# Reading the edits to a minibinder for a winged helix regulator

The target is a winged helix family transcriptional regulator from Neglectibacter.

Target sequence: MQSVWLEGLELLCSKDRATLGGRQLELSHMERQLLLFLAQNPGETLTRERLLREVWGYAAMGATRTIDSHIKKLRAHMGSQGKYIVTVRGQGYRLDPPAGQVLTCECSQCDDCCAAS

Starting binder sequence: GPQQFFEDDDSEFLAAMAADFEAEIRRRARSGRYSKAELRRRPQRMIRNYERRAEEAARSGDEALRRAYQRFISSLRRILAAV

A model of the two together, with the target as the first chain:
């Protein structure tokens, strides 16, 4: 999956960039990968173990606090919209966007989000 | 604080992850429950994973990210050599 649009947040996220309400978020690569994975699974609780596996590639075998610090940085970048990243105590994290469409694009040139064929 | 965001954050995060990973491998080695082959398997898999990620960063022209991944791979190789 190359990009995700969450209308309720006005969030556009891909592996290469993220915008929130039209504003580009200045995220590190790992922060952007984390946000993309959350946005691909809206409303779903993602365990710390699953986040480590899917975002960091099975790398950290008990370093769940590194996820927590990354979430903290991501929330800070999102400002007031960071509240929609919800901590599920004892389990992990969930992105709960306001009601709206969720659109995905598999196009490698995600700037236009399937605008050209 | 400095907002040299993409390179410094990834490097610092990967360094913390390498340290946590090393601590876990040392803990397992001290337990006596794992063979050397078992202890080496995860670092080897991670090296292959991050070599692939470094190649992708190189193809996209992100030299700072590629270097961050290479430093992480070096840390994993040191862990592997100590096992």
């Amino acid at each position: 999956m190359q990009s995700v649009w969450l209308e309720g947040l006005e969030l556009l996220c891909s592996k290469d960039r993220a915008t929130l309400g039209g504003r580009q978020l200045e995220l590190s690569h790992m922060e952007r990968q984390l946000l993309l994975f959350l946005a691909q699974n809206p409303g779903e609780t993602l365990t710390r173990e699953r986040l480590l596996r899917e975002v960091w590639g099975y790398a950290a075998m008990g370093a769940t606090r590194t996820i927590d610090s990354h979430i903290k940085k991501l929330r800070a970048h999102m400002g007031s919209q960071g509240k929609y990243i919800v901590t599920v105590r004892g389990q992990g994290y969930r992105l709960d966007p306001p009601a709206g469409q969720v659109l995905t694009c598999e196009c490698s040139q995600c700037d236009d989000c399937c605008a050209a064929s | 604080g400095p907002q040299q965001f993409f390179e410094d954050d990834d490097s610092e995060f990967l360094a913390a992850m390498a340290a946590d990973f090393e601590a876990e491998i040392r803990r397992r080695a001290r337990s006596g429950r794992y063979s050397k082959a078992e202890l080496r398997r995860r670092p080897q898999r991670m090296i292959r994973n991050y070599e692939r990620r470094a190649e992708e960063a190189a193809r996209s022209g992100d030299e700072a990210l590629r270097r961050a991944y290479q430093r992480f791979i070096s840390s994993l190789r040191r862990i592997l050599a100590a096992v």

All structures and effects on binding described here come from computation, not from experiment.

## The binder's first and third helices

What happens with binder edits Phe13→His and Tyr69→Leu? Phe13 lies against target Trp56, Thr66 and His70, while Tyr69 hydrogen-bonds to target His29 and contacts Met30. Predicted affinity falls, and the parent sequence stays. The mutant cannot be placed reliably. Histidine may be too polar for that patch, but either edit could be responsible.

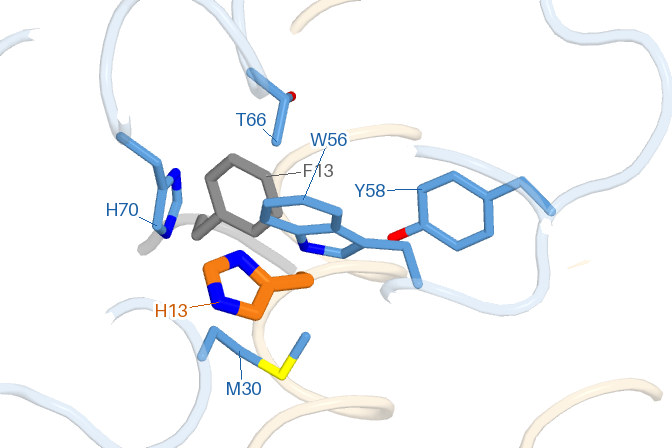
Phe13→His near target Trp56, Thr66 and His70, with the old side chain gray, the new one orange and target residues blue. Here and below, any dashes link polar atoms that lie close in one sampled model; the text goes by what most predictions agree on, which may be fewer bonds.

How do Asp10→Met and Leu14→Ile fare? In helix 1, Asp10 hydrogen-bonds to target Ser28 and the backbone of His29, and Leu14 grazes target Met30. The pair is computed to be unfavorable and is dropped. Its pose is uncertain, but methionine cannot replace a carboxylate's hydrogen bonds, a plausible cost.

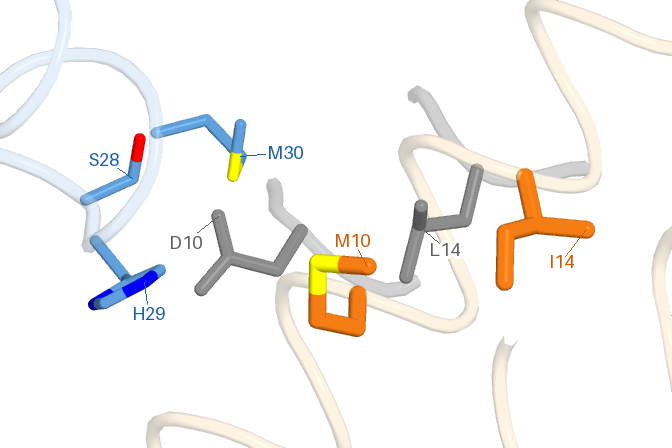
Asp10→Met and Leu14→Ile with target Ser28, His29 and Met30.

What about Phe21→Tyr with Tyr69→Phe? Phe21, in helix 1, rests on target Met61, and Tyr69, in helix 3, meets target His29 and Met30. Predicted affinity rises, and this mutant becomes the parent sequence. Tyr21 lies against target Tyr58, while Phe69 only brushes target His29. The new aromatic pairing may outweigh the lost hydrogen bond, though neither edit is tested alone.

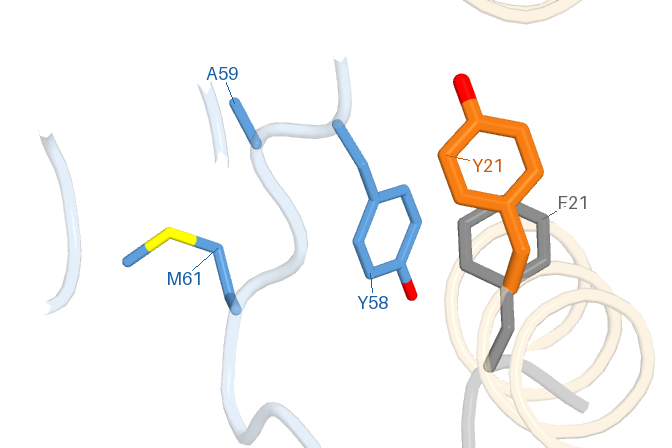
Phe21→Tyr with target Tyr58, Ala59 and Met61.

## Around the target's Tyr58 loop and Trp56 patch

What follows from Glu24→Arg and Arg42→Lys? Glu24 contacts target Met61, and Arg42, in helix 2, hydrogen-bonds to the backbone of target Ala59. Predicted affinity falls sharply, so neither is kept. No dependable pose emerges. A long, positive side chain at position 24 may suit this loop poorly, or lysine may miss arginine's bond.

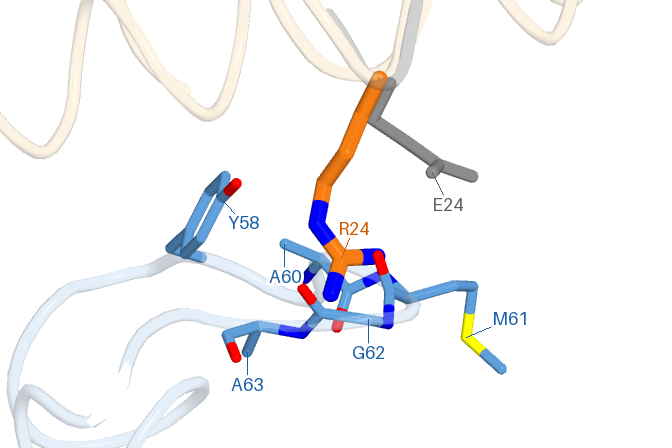
Glu24→Arg, laid onto the earlier design's pose, with target Tyr58, Ala60 and Met61.

How does the binder respond to Phe13→Gln and Asp20→Asn? Phe13 covers target Trp56, Thr66 and His70, while Asp20 skims target Gly62 and Ala63. These edits are expected to hurt and are discarded. The binding geometry is unresolved, though a flexible amide seems a poor substitute for a nonpolar ring.

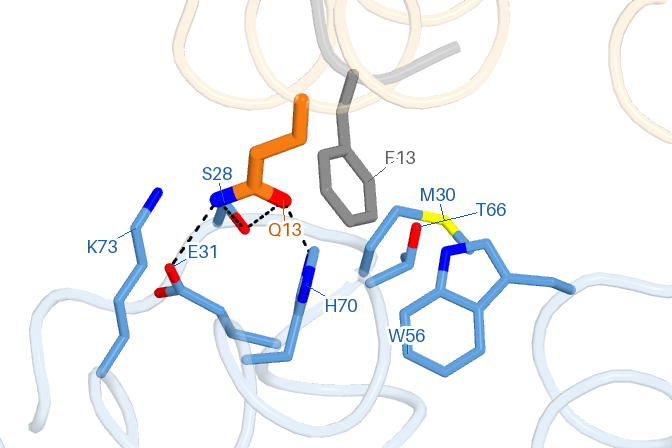
Phe13→Gln with target Trp56, Thr66 and His70.

What do Phe13→Tyr and Glu24→Tyr do together? Phe13 sits in the target's Trp56 patch, and Glu24 lies against target Met61. Predicted affinity is much lower, and the parent sequence stands. With no trustworthy pose, this mutant cannot show which tyrosine matters.

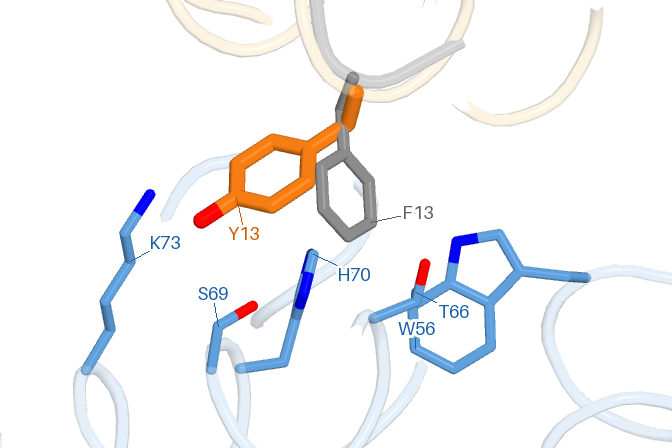
Phe13→Tyr, laid onto the earlier design's pose, with target Trp56, Thr66 and His70.

And Phe13→Tyr alone? This adds just a hydroxyl to the ring touching target Trp56, Thr66 and His70. It is computed to be strongly unfavorable and is set aside. The pose is again uncertain, but this edit suffices for a large loss, perhaps because the hydroxyl lacks room or a hydrogen-bond partner.

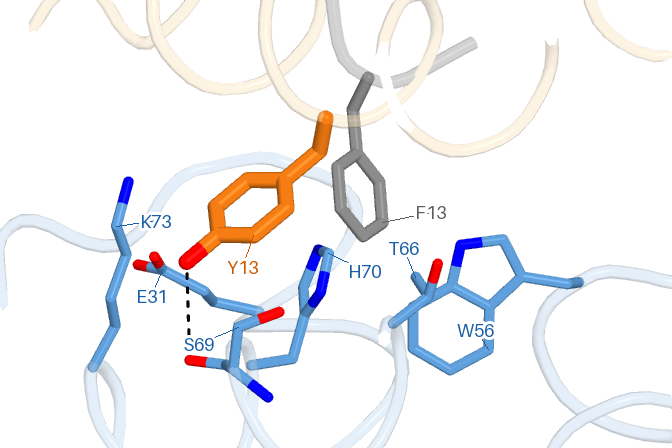
Phe13→Tyr with target Trp56, Thr66, Ser69 and His70.

Where do Asp20→Lys and Glu56→Leu lead? Asp20 lightly touches target Gly62 and Ala63, whereas binder Glu56, in helix 2, has no lasting target contact. Predicted affinity falls steeply, and both are dropped. The mutant has no reliable placement. Reversing charge beside the loop is the likelier cause, although an indirect effect of Leu56 remains possible.

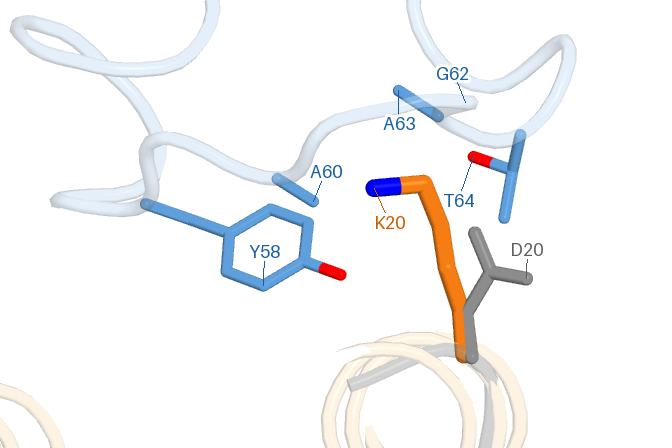
Asp20→Lys, laid onto the earlier design's pose, with target Gly62, Ala63 and Thr64.

What is the effect of Arg28→Met? Binder Arg28, late in helix 1, just reaches target Met61. Predicted affinity is essentially unchanged, so the parent sequence keeps arginine. Met28 makes no persistent contact, though Tyr21 gains one with target Ala60. The arginine apparently contributes little here.

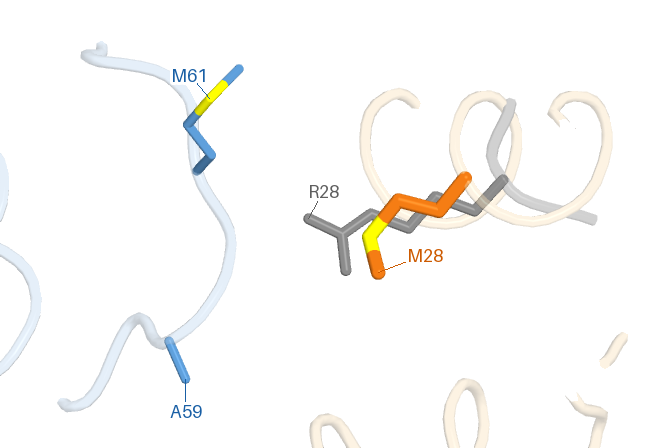
Arg28→Met with target Ala59 and Met61.

How do Met17→Leu and Met46→Phe compare with the parent sequence? Met17, in helix 1, contacts target Trp56 and Tyr58, and Met46, in helix 2, also meets Tyr58. Predicted affinity is higher, and both edits carry forward. Leu17 keeps the same partners, and Phe46 adds target Gly57. Elsewhere, Asp20 gains a hydrogen bond to target Thr64, Asp10 reaches target Met30, and Arg53 leans on target Trp56. Less flexible nonpolar side chains may seat the helices better, though the credit cannot be divided.

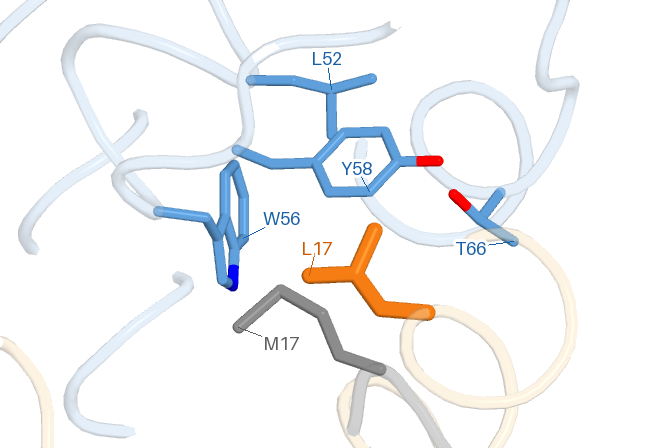
Met17→Leu with target Leu52, Trp56, Tyr58 and Thr66.

What does Arg28→Met do in this new parent sequence? Arg28 still makes only glancing contact with target Met61. Predicted affinity rises, and the edit is adopted. Met28 again has no stable target partner, so the contacts do not explain the gain. The edit's effect seems to depend on the surrounding sequence.

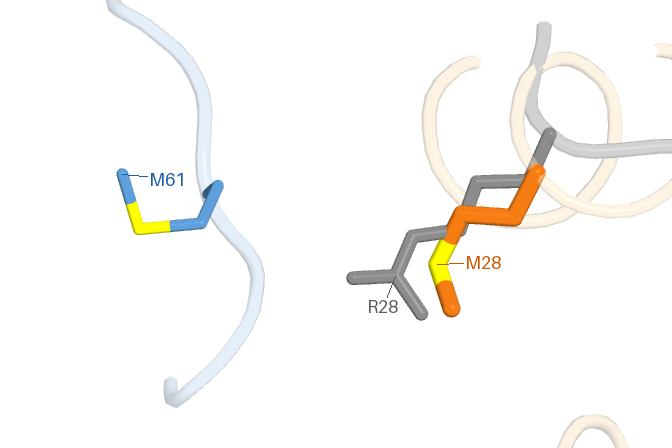
Arg28→Met with target Met61.

What about Phe13→Ser? The ring still lies against target Trp56, Thr66 and His70. The edit is expected to hurt badly and is not kept. No firm pose is found, but small, polar serine would presumably leave the patch uncovered.

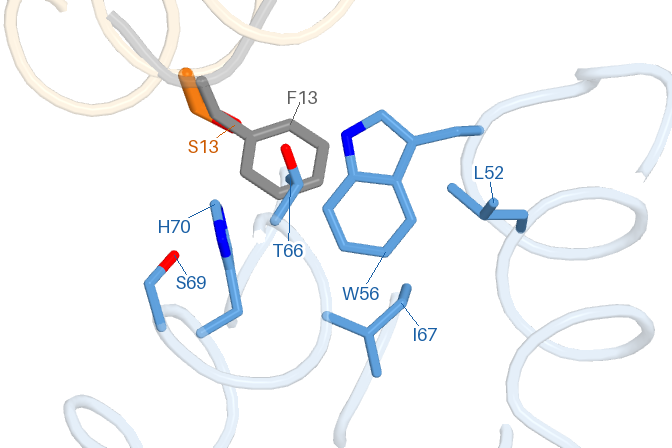
Phe13→Ser with target Trp56, Thr66 and His70.

What comes of Glu24→Asp and Arg42→Leu? Glu24 rests against target Ala60 and Met61, while Arg42 now only skims target Ala59 and Ala60. The pair is computed to be favorable and joins the parent sequence. Asp24 hydrogen-bonds to target Tyr58, and Leu42 settles against target Ala59. Tyr21 gains hydrogen bonds involving the backbone with both of those target residues, while Phe6 loses target Leu27. Together, the shorter acid and the nonpolar leucine probably fit the loop more closely.

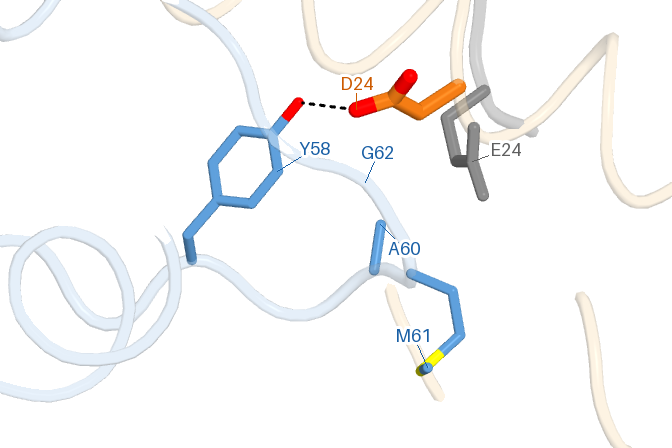
Glu24→Asp with target Tyr58, Ala60, Met61 and Gly62.

## The binder's second helix and its neighbors

What happens with Pro43→Val and Ser60→Asp? Neither helix 2 residue has a regular target contact. Predicted affinity rises, and both edits are retained. Asp60 forms a salt bridge with target Lys15, despite the like charge of target Asp16 nearby, while Val43 stays clear of the target. Phe13 and Tyr50 gain target Met30, and Arg53 bonds to target Gln33. Some contacts go, including those of Asp9 with target Lys73 and Leu17 with target Trp56. The new bridge may help, as may removing a proline from a helix.

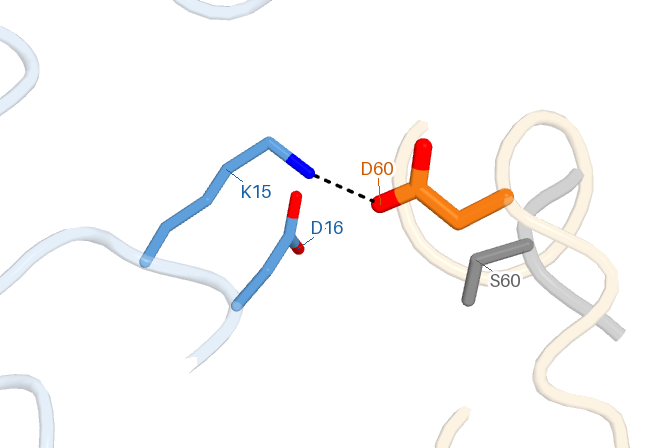
Ser60→Asp with target Lys15 and Asp16.

How do Arg45→Asn and Phe69→Glu turn out? Arg45, in helix 2, brushes target Ala59, and Phe69 lies against target Met30. Predicted affinity is lower, so the parent sequence remains. Asn45 loses touch with the target, and Glu69 hardly reaches Met30. Other contacts shift, with Tyr21 losing its bond to target Ala59. A charged group probably covers methionine less well than a ring does.

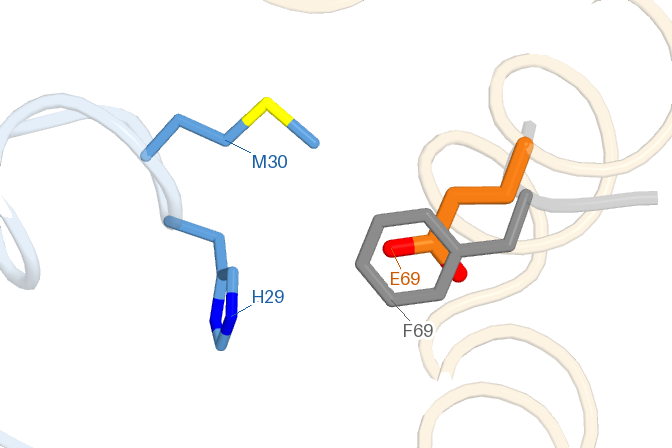
Phe69→Glu with target His29 and Met30.

What do Ile25→Met and Phe46→Met bring? Ile25, in helix 1, grazes target Ala59 and Ala60, while Phe46 spans target Gly57, Tyr58 and Ala59. The pair is computed to be roughly neutral and is not adopted. Met25 remains marginal, and Met46 keeps Tyr58 and Ala59 but loses Gly57. Methionine seems long enough to do much of the ring's work.

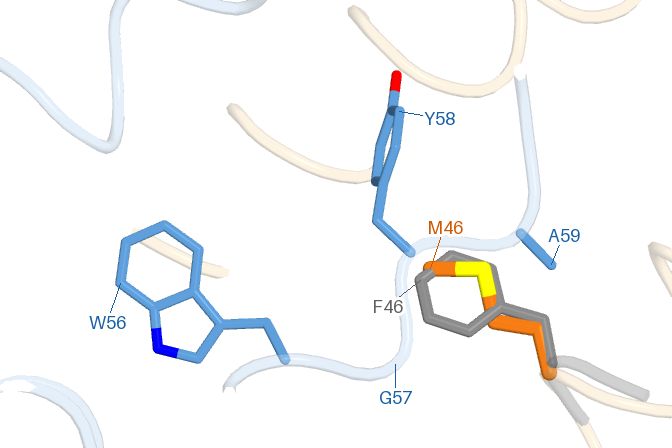
Phe46→Met with target Gly57, Tyr58 and Ala59.

And Leu42→Phe with Phe46→Val? Leu42 now makes slight contact with target Ala59, and Phe46 covers target Gly57 through Ala59. Predicted affinity falls a long way, and both are rejected. Phe42 adds no contact, and Val46 reaches only Ala59. Asp20 loses its backbone hydrogen bond with target Tyr58, and Tyr21 loses its hold on Ala59. Valine is probably too short to support the loop, though Phe42 may share the blame.

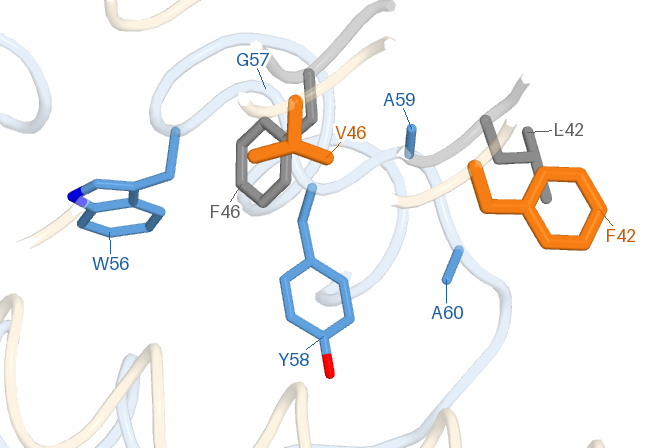
Phe46→Val and Leu42→Phe with target Gly57, Tyr58 and Ala59.

## Beside target Thr66

What does Ala16→Glu change? Binder Ala16, in helix 1, lies at the fringe of target Thr66. Predicted affinity holds about level, and alanine stays. Glu16 is equally peripheral, which may explain the tolerance, although Arg53 loses its bond to target Gln33 and Asp60 its bridge to target Lys15.

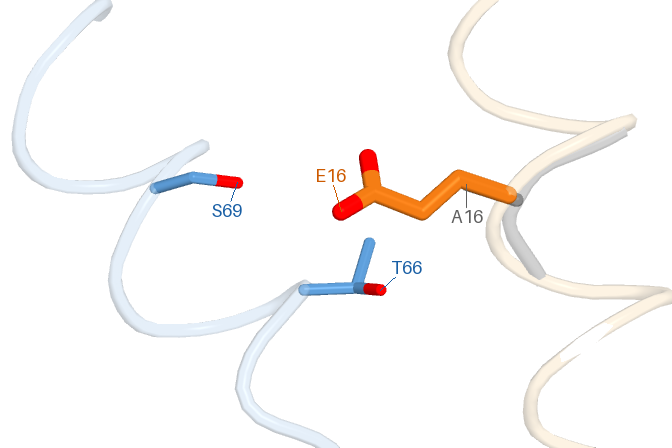
Ala16→Glu with target Thr66 and Ser69.

## What this target wants from a binder

The best design carries Met17→Leu, Phe21→Tyr, Glu24→Asp, Arg28→Met, Arg42→Leu, Pro43→Val, Met46→Phe, Ser60→Asp and Tyr69→Phe. Its predicted affinity is far higher than the starting binder's, and its interface is modelled with confidence.

Final binder sequence: GPQQFFEDDDSEFLAALAADYEADIRRMARSGRYSKAELRRLVQRFIRNYERRAEEAARDGDEALRRAFQRFISSLRRILAAV

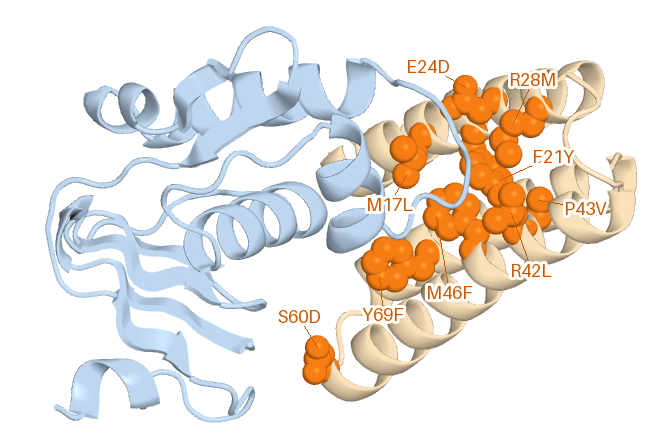
The final complex, with the target pale blue, the binder pale orange and side chains that differ from the start as orange spheres.

The predictions favor phenylalanine at binder position 13, against target Met30, Trp56, Thr66 and His70. Tyrosine and serine each cause a large predicted loss alone, and mutants containing histidine or glutamine there also fare worse.

Around the target's Tyr58 loop, they favor nonpolar Leu17, aromatic Tyr21 and a large nonpolar residue at 46, either phenylalanine or methionine. Short acids supply hydrogen bonds, Asp20 to target Thr64 and Thr66, and Asp24 to target Tyr58. Met28 ends up against target Ala60 and Met61.

Elsewhere, the favored design uses Asp10 to hydrogen-bond with target Ser28 and the neighboring backbone, and nonpolar Leu65 and Phe69 to cover target His29 and Met30. Tyr50 and Arg53 bond to the backbone of target Trp56 and Val55, respectively, and Asp60 pairs with target Lys15.

Beyond replacing Phe13, the predictions argue against methionine at 10, positive charge at 20 or 24, valine at 46 and glutamate at 69. Each of these is seen only alongside another edit, so those warnings are less certain.